The target is an archaeal lipoate–protein ligase, or possibly one domain of it.

Target sequence: MKKEVTTKKAGGKLLRVKVDYTGDTINNVVLGGDFFMHPEEKIEELENSLKNTKVADVKKRVYEVVDGVVLYGVDADTIVESVLEAAK

Starting minibinder sequence: SIRKKVISLLEENREKLDKFFQQAIRNGQMENPHDVEIFANGYTDDELEELAKFLKIVLKDLSQ

Computed backbone of the complex, before any changes:
């Protein structure tokens, strides 16, 4: 099942999330939009950490990857909420 | 203006900000990293104030 969610919180930038999922398992995630991360490798690291991941584990995985990451236009909660919404 | 300040910051730090520009290209916000004025036109002044703060943190981190 493939689904795309686009989210923009007040004061934030566009976040686009594409999820490929089967039941309660996320097969793959692609993050896009107008946000930035530093170090920027953390975007790919986050996408990779969510591959073959249970929906119930998404929040833990996102918080672990973005801990200490400098974010522009997005926050960890928005990422989590958007991934979970896309996996519905 | 904050717009001119951000443009100058991006132009003056192109090499250090190579990975930032890669993100902007990946995001579809930039085609050519020499076109920083076009990139900045996609932001409001308030968004540029916050972007300047982000860029200064990045540049401080990269200078260490």
């Amino acid at each position: 099942m493939k689904k795309e969610v686009t989210t923009k919180k007040a004061g934030g930038k566009l976040l686009r999330v594409k999820v490929d999922y089967t039941g309660d398992t996320i097969n793959n995630v692609v993050l896009g939009g107008d946000f930035f991360m530093h170090p920027e490798e953390k975007i790919e690291e986050l996408e990779n950490s969510l591959k073959n991941t249970k929906v119930a584990d998404v929040k833990k995985r996102v918080y672990e990857v973005v801990d200490g990451v400098v974010l522009y236009g997005v926050d960890a909660d928005t990422i989590v909420e958007s991934v979970l919404e896309a996996a519905k | 203006s904050i717009r001119k300040k951000v443009i100058s910051l991006l132009e003056e730090n192109r090499e250090k900000l190579d990975k930032f520009f890669q993100q902007a290209i990946r995001n579809g916000q930039m085609e050519n990293p020499h076109d920083v004025e076009i990139f900045a036109n996609g932001y409001t002044d308030d968004e540029l104030e916050e972007l300047a703060k982000f860029l200064k943190i990045v540049l401080k981190d990269l200078s260490q």

Every structure and binding outcome described here is a computational prediction, not a measurement.

The first variant is Phe39→Tyr + Phe54→Leu. In the starting binder, which serves as the parent, Phe39 touches target Phe36, while Phe54 lies across target Phe36, Met37, His38, Val70, Leu71 and Tyr72. Relative to the parent, predicted affinity is sharply lowered. The variant cannot be placed confidently on the target. Leucine may be too small to cover that broad patch, though the added hydroxyl at position 39 could also be responsible.

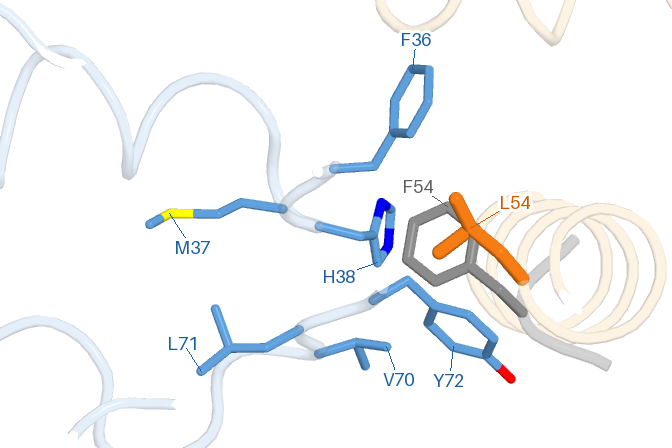
Phe54→Leu beside target Phe36, His38 and Tyr72, with the old side chain in gray, the new one in orange and target residues in blue. These views use one predicted model apiece and draw its polar contacts as dashes; a bond that most other predictions lack is treated as absent in the text.

Next is Glu47→Tyr + Leu62→Ile, both in binder helix 4. Glu47 forms a salt bridge with target Lys13, and Leu62 rests on target His38. Grafting the pair onto the parent greatly loosens its modelled grip. Tyr47 touches target Lys13 and hydrogen-bonds to the Gly12 backbone but offers no negative charge, while Ile62 makes no lasting contact. Either lost interaction could account for the drop.

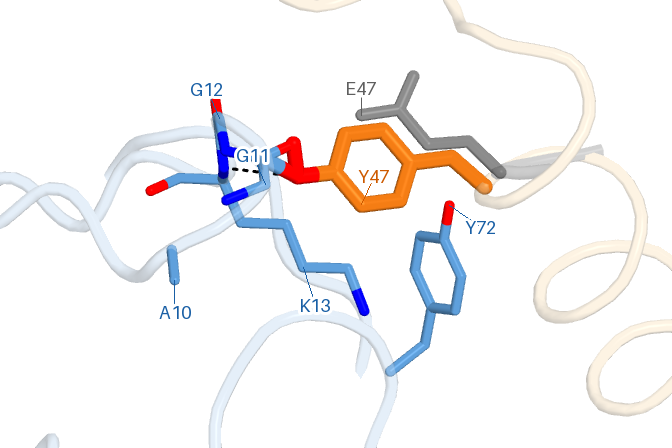
Glu47→Tyr near target Gly12, Lys13 and Tyr72.

Tyr43→Asn changes a binder loop residue that leans on target Lys13 and Tyr72. For this variant, the predicted association is disfavored relative to the parent. Asn43 hydrogen-bonds to target Lys13 but no longer reaches Tyr72, suggesting that a small polar group cannot replace the packing of a ring.

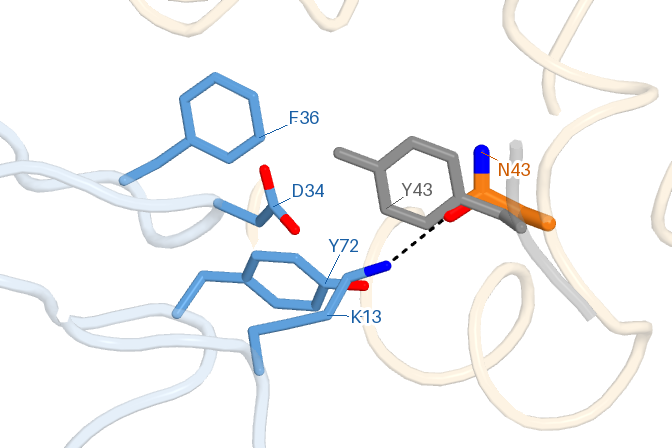
Tyr43→Asn with target Lys13, Asp34, Phe36 and Tyr72.

Lys19→Tyr replaces a lysine in binder helix 2 that lies against target Glu40. Compared with the parent, the computed binding outcome is a loss. Tyr19 keeps that contact and adds packing and a hydrogen bond with target His38, so its contacts do not explain the result. Removing a positive charge beside an acidic patch is one possible cause.

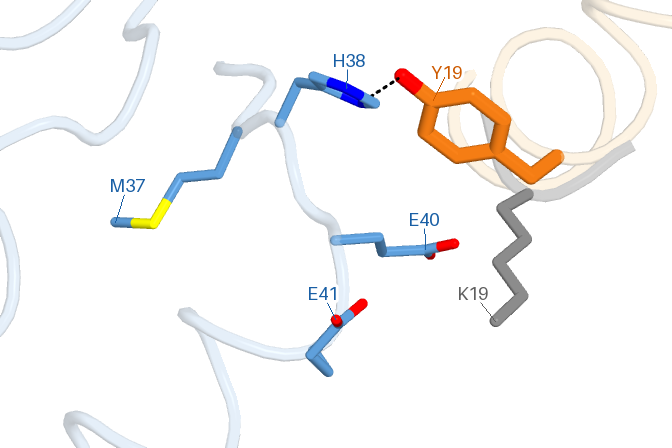
Lys19→Tyr next to target His38, Glu40 and Glu41.

Consider Asn27→Gln + Phe54→Tyr. Asn27, in binder helix 2, hydrogen-bonds to the backbone of target Gly33 and Phe35, and Phe54, in helix 4, covers the target strands bearing Phe36 and Tyr72. Predicted affinity is raised, and this variant becomes the parent. Gln27 keeps the bond to target Phe35. Tyr54 retains most of the ring's packing and adds hydrogen bonds to the backbone of target Met37 and His38. A hydroxyl that satisfies backbone groups at the interface is a plausible source of the gain, but neither mutation is tested alone.

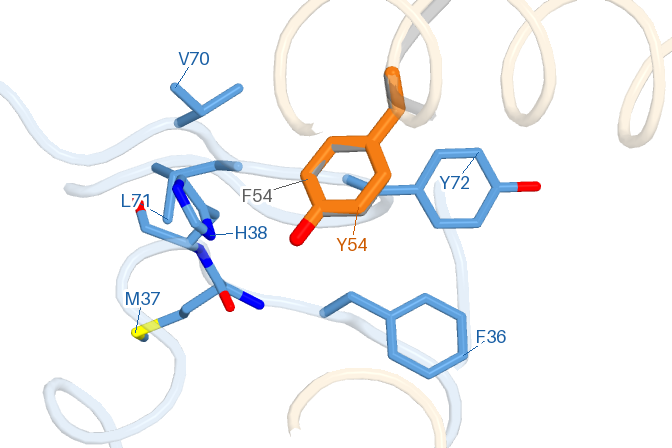
Phe54→Tyr among target Phe36, Met37, His38, Val70 and Tyr72.

Val58→Asn alters a residue of binder helix 4 that sits against target His38. Introducing it severely weakens the parent's predicted hold on the target. No reliable bound arrangement emerges. A polar amide, which is costly to strip of water, probably suits this spot less well than valine's methyl groups.

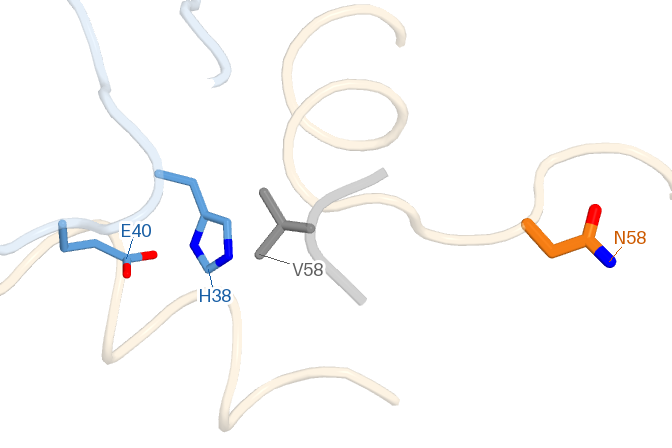
Val58→Asn, laid onto the parent's pose, with target His38 and Glu40.

In Lys5→Glu + Ala40→Val + Tyr43→Phe + Glu50→Lys, the original binder residues Lys5 and Ala40 make no steady target contact, while Tyr43 and Glu50 both touch target Tyr72. The modelled association is favored over the parent, and all four mutations are carried forward. Glu5 and Val40 stay off the target. Phe43 and Lys50 still meet target Tyr72, and Lys50 adds a hydrogen bond to the target Gly11 backbone. Lysine can donate to a carbonyl where glutamate cannot, which may help. However, binder Arg26 also gains a salt bridge with target Glu40, and no single mutation can be credited.

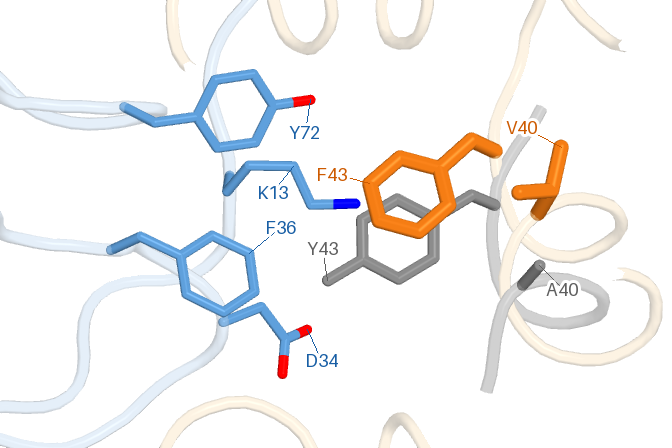
Tyr43→Phe and Ala40→Val with target Lys13, Asp34, Phe36 and Tyr72.

Val58→Ser returns to the binder valine that contacts target His38. With the new parent as the point of comparison, the predicted outcome is a large loss. Ser58 still touches the histidine, so the explanation is not simply a missing contact. Together with the asparagine variant, this suggests that the position needs nonpolar surface.

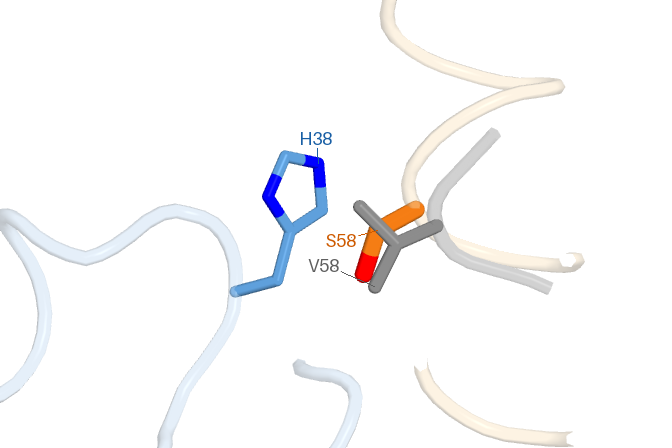
Val58→Ser beside target His38.

Consider Gln27→Ile + Lys50→Pro. Binder Gln27 hydrogen-bonds to the backbone of target Gly33 and Phe35, and Lys50 to that of target Gly11. Computed affinity falls far below the parent's. Ile27 rests against target Asp34 and Phe36, and Pro50 against target Tyr72, but neither side chain can form those hydrogen bonds. Proline may also distort binder helix 4.

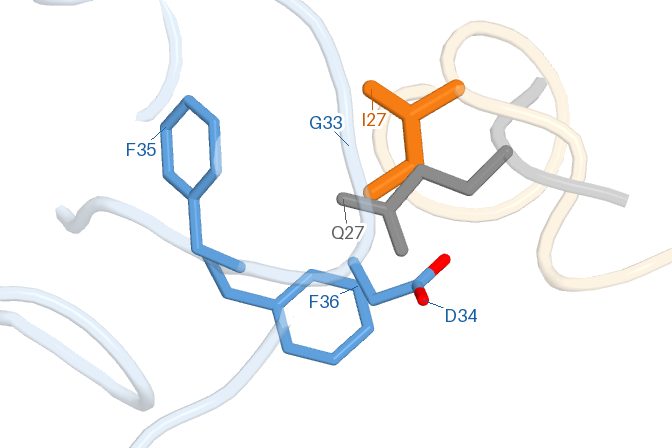
Gln27→Ile alongside target Gly33, Asp34, Phe35 and Phe36.

Gln23→Leu changes a residue in binder helix 2 that touches target Phe36 and Glu40 and hydrogen-bonds to the Met37 backbone. Grafting it onto the parent improves the predicted grip, making this variant the new parent. Leu23 gives up the hydrogen bond but keeps both packing partners and also reaches target Ile43. Hydrophobic packing appears to be worth more here than the polar bond. Nearby, binder Lys19 regains its contact with target Glu40, while binder Arg26 loses its salt bridge.

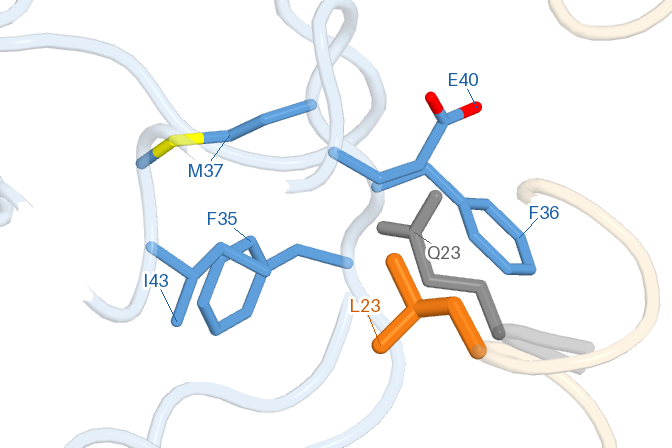
Gln23→Leu among target Phe36, Met37, Glu40 and Ile43.

The next variant is Phe20→Ala + Ala24→Met + Lys50→Arg + Val58→Ile. Binder Phe20 and Ala24 both press on target Phe36, Lys50 engages target Gly11 and Tyr72, and Val58 meets target His38. Association is predicted to be strongly disfavored relative to the parent. The modelled complex is too uncertain to show new contacts. Removing a ring and adding bulk nearby may spoil the fit around target Phe36, although the four effects cannot be separated.

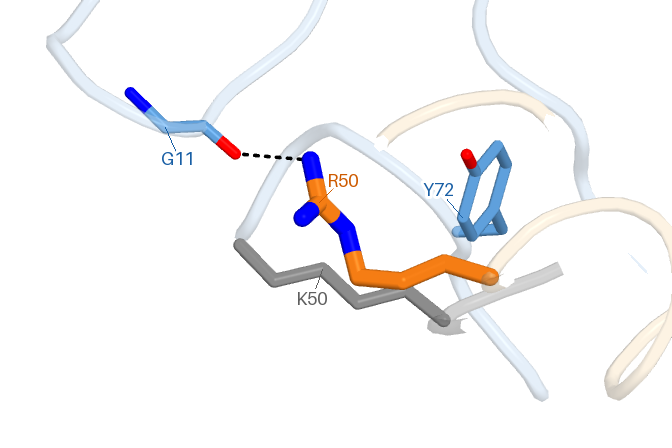
Lys50→Arg near target Gly11 and Tyr72.

Phe43→Ala trims the binder loop residue whose ring lies on target Tyr72. Against the parent, the computed outcome is a large loss. Ala43 makes no steady contact with the target, and binder Glu47 stops packing against target Lys13. As with asparagine at this position, the likely cause is the missing ring beside target Tyr72.

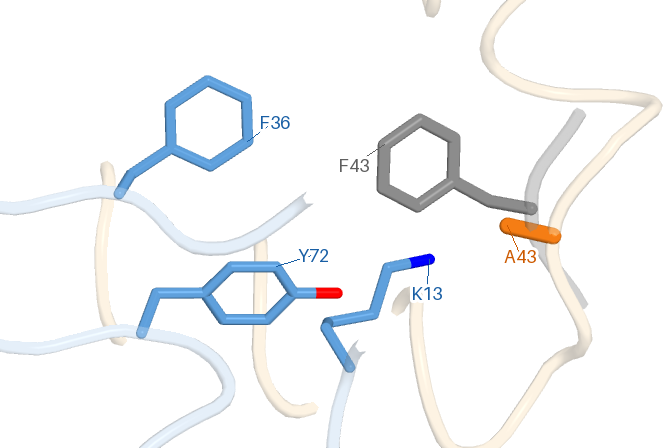
Phe43→Ala with target Lys13, Phe36 and Tyr72.

Consider Tyr54→Glu + Asp61→Tyr. Binder Tyr54 spans target Phe36, Val70, Leu71 and Tyr72 while bonding to the Met37 and His38 backbone, and binder Asp61 hydrogen-bonds to target His38. Expected affinity is much lower than the parent's. No dependable binding mode is found. Placing a carboxylate on a largely nonpolar patch is probably costly, and the bulkier residue at position 61 may add to the penalty.

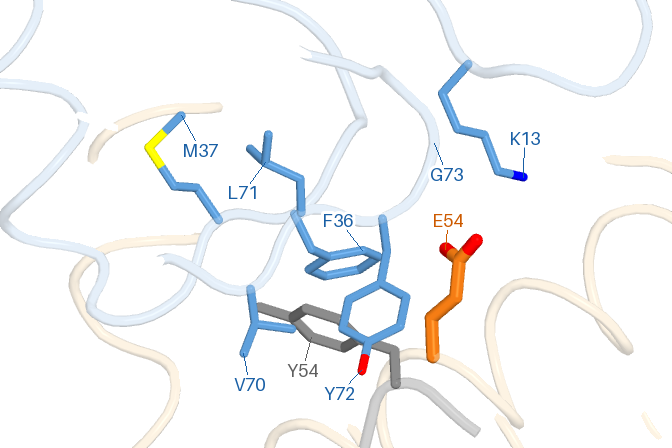
Tyr54→Glu among target Phe36, Met37, Val70, Leu71 and Tyr72.

Phe43→Tyr restores the starting residue in the binder loop, where phenylalanine touches target Tyr72. The mutation leaves the predicted grip essentially unchanged, and the parent keeps Phe43. Tyr43 contacts target Lys13 as well as Tyr72, with no evident benefit. The ring seems to be what matters, with the hydroxyl optional.

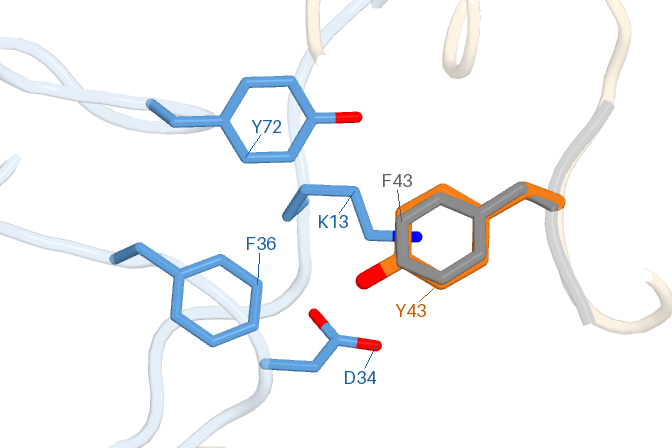
Phe43→Tyr near target Lys13, Asp34, Phe36 and Tyr72.

Lys19→Glu + Phe20→Leu + Leu23→Val + Ile57→Lys involves binder helices 2 and 4. In the parent, Lys19 forms a salt bridge with target Glu41, Phe20 and Leu23 flank target Phe36, and Ile57 rests on target Val70. For this variant, the modelled association is heavily disfavored. Its position on the target is unresolved. Charge repulsion at position 19, smaller side chains at 20 and 23, and a charge facing a valine at 57 are all plausible contributors.

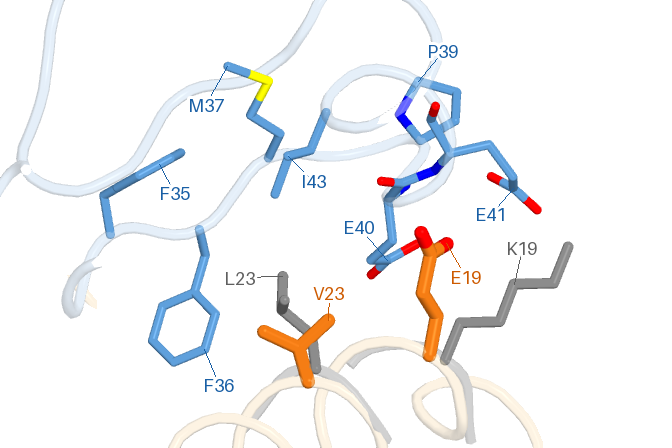
Leu23→Val and Lys19→Glu, laid onto the parent's pose, with target Phe36, Glu40, Glu41 and Ile43.

Lys19→Phe changes only the binder lysine, which lies along target Glu40 and pairs with Glu41. The predicted binding outcome, compared with the parent, is a large loss. No trustworthy complex is obtained. Since tyrosine also fares poorly here, these target glutamates seem to prefer a flexible, positive side chain to an aromatic one.

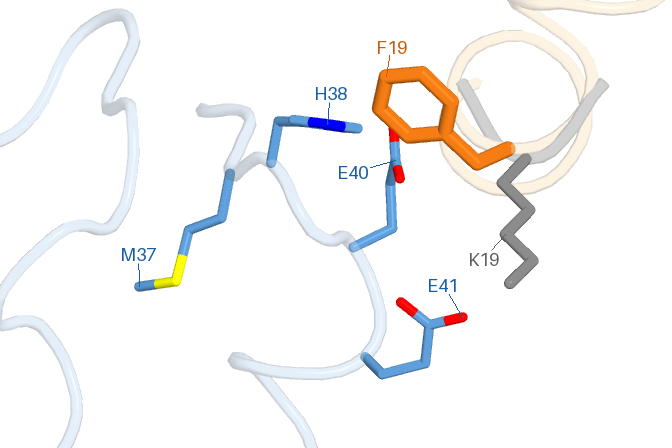
Lys19→Phe, laid onto the parent's pose, beside target His38, Glu40 and Glu41.

Consider Ala24→Val + Gln27→Ser + Leu51→Tyr + Ile57→Val. Binder Ala24, Leu51 and Ile57 touch target Phe36, Tyr72 and Val70, respectively, and Gln27 bonds to the backbone of target Gly33 and Phe35. Relative to the parent, predicted affinity is greatly lowered. The variant has no convincing placement from which to read contacts. The larger residues at 24 and 51 may crowd the target's rings, while the shorter ones at 27 and 57 may fail to reach their partners.

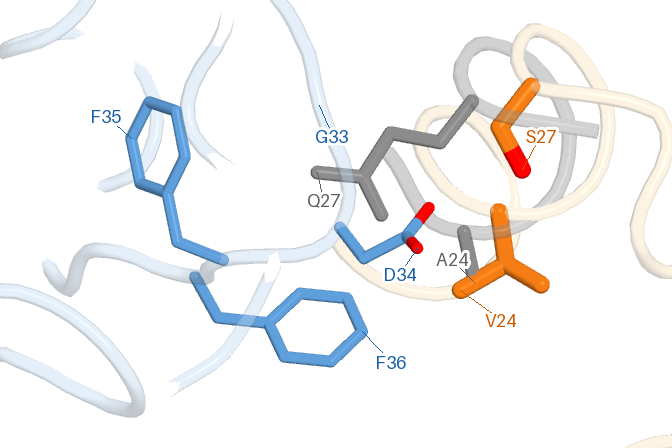
Gln27→Ser and Ala24→Val, laid onto the parent's pose, with target Gly33, Asp34, Phe35 and Phe36.

The best design overall carries Lys5→Glu + Gln23→Leu + Asn27→Gln + Ala40→Val + Tyr43→Phe + Glu50→Lys + Phe54→Tyr. It is predicted to bind far better than the starting design, and its interface is modelled with confidence.

Final sequence: SIRKEVISLLEENREKLDKFFQLAIRQGQMENPHDVEIFVNGFTDDELEKLAKYLKIVLKDLSQ

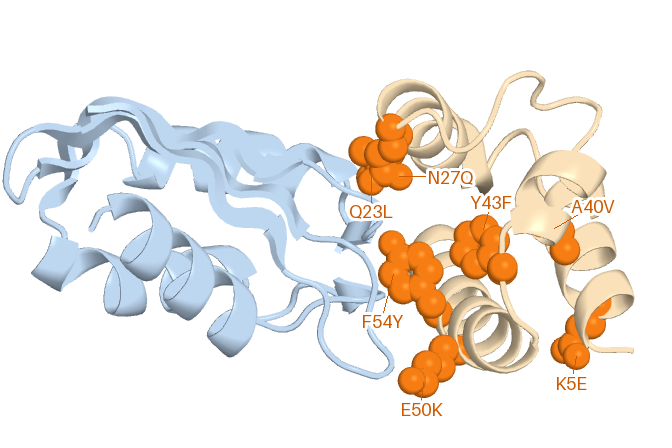
The whole final complex, with the target in pale blue, the binder in pale orange and the side chains that differ from the start as orange spheres.

The predictions favor a binder that covers target Phe36 and Tyr72 with closely fitted nonpolar side chains. Binder Phe20, Leu23, Ala24 and Phe39 surround the first ring, with leucine preferred to glutamine at 23. The second is met by binder Leu51 and an aromatic residue at 43, either phenylalanine or tyrosine. Binder Tyr54 bridges both rings and hydrogen-bonds to the target backbone. Further along helix 4, Ile57 meets target Val70, while a nonpolar Val58 joins Asp61 and Leu62 against target His38.

Around this core, the favored design matches charges, with binder Lys19 by target Glu40 and Glu41, and binder Glu47 by target Lys13. It also offers the target backbone hydrogen-bond donors from Gln27 and Lys50. The preferences at 19, 23, 43 and 58 rest on single mutations, whereas the others are inferred from contacts and combined changes. The predictions argue against an aromatic residue at 19, a small one at 43 and a polar one at 58. More tentatively, they argue against removing the ring at 20 or 54, giving up the salt bridge at 47, or putting proline into helix 4.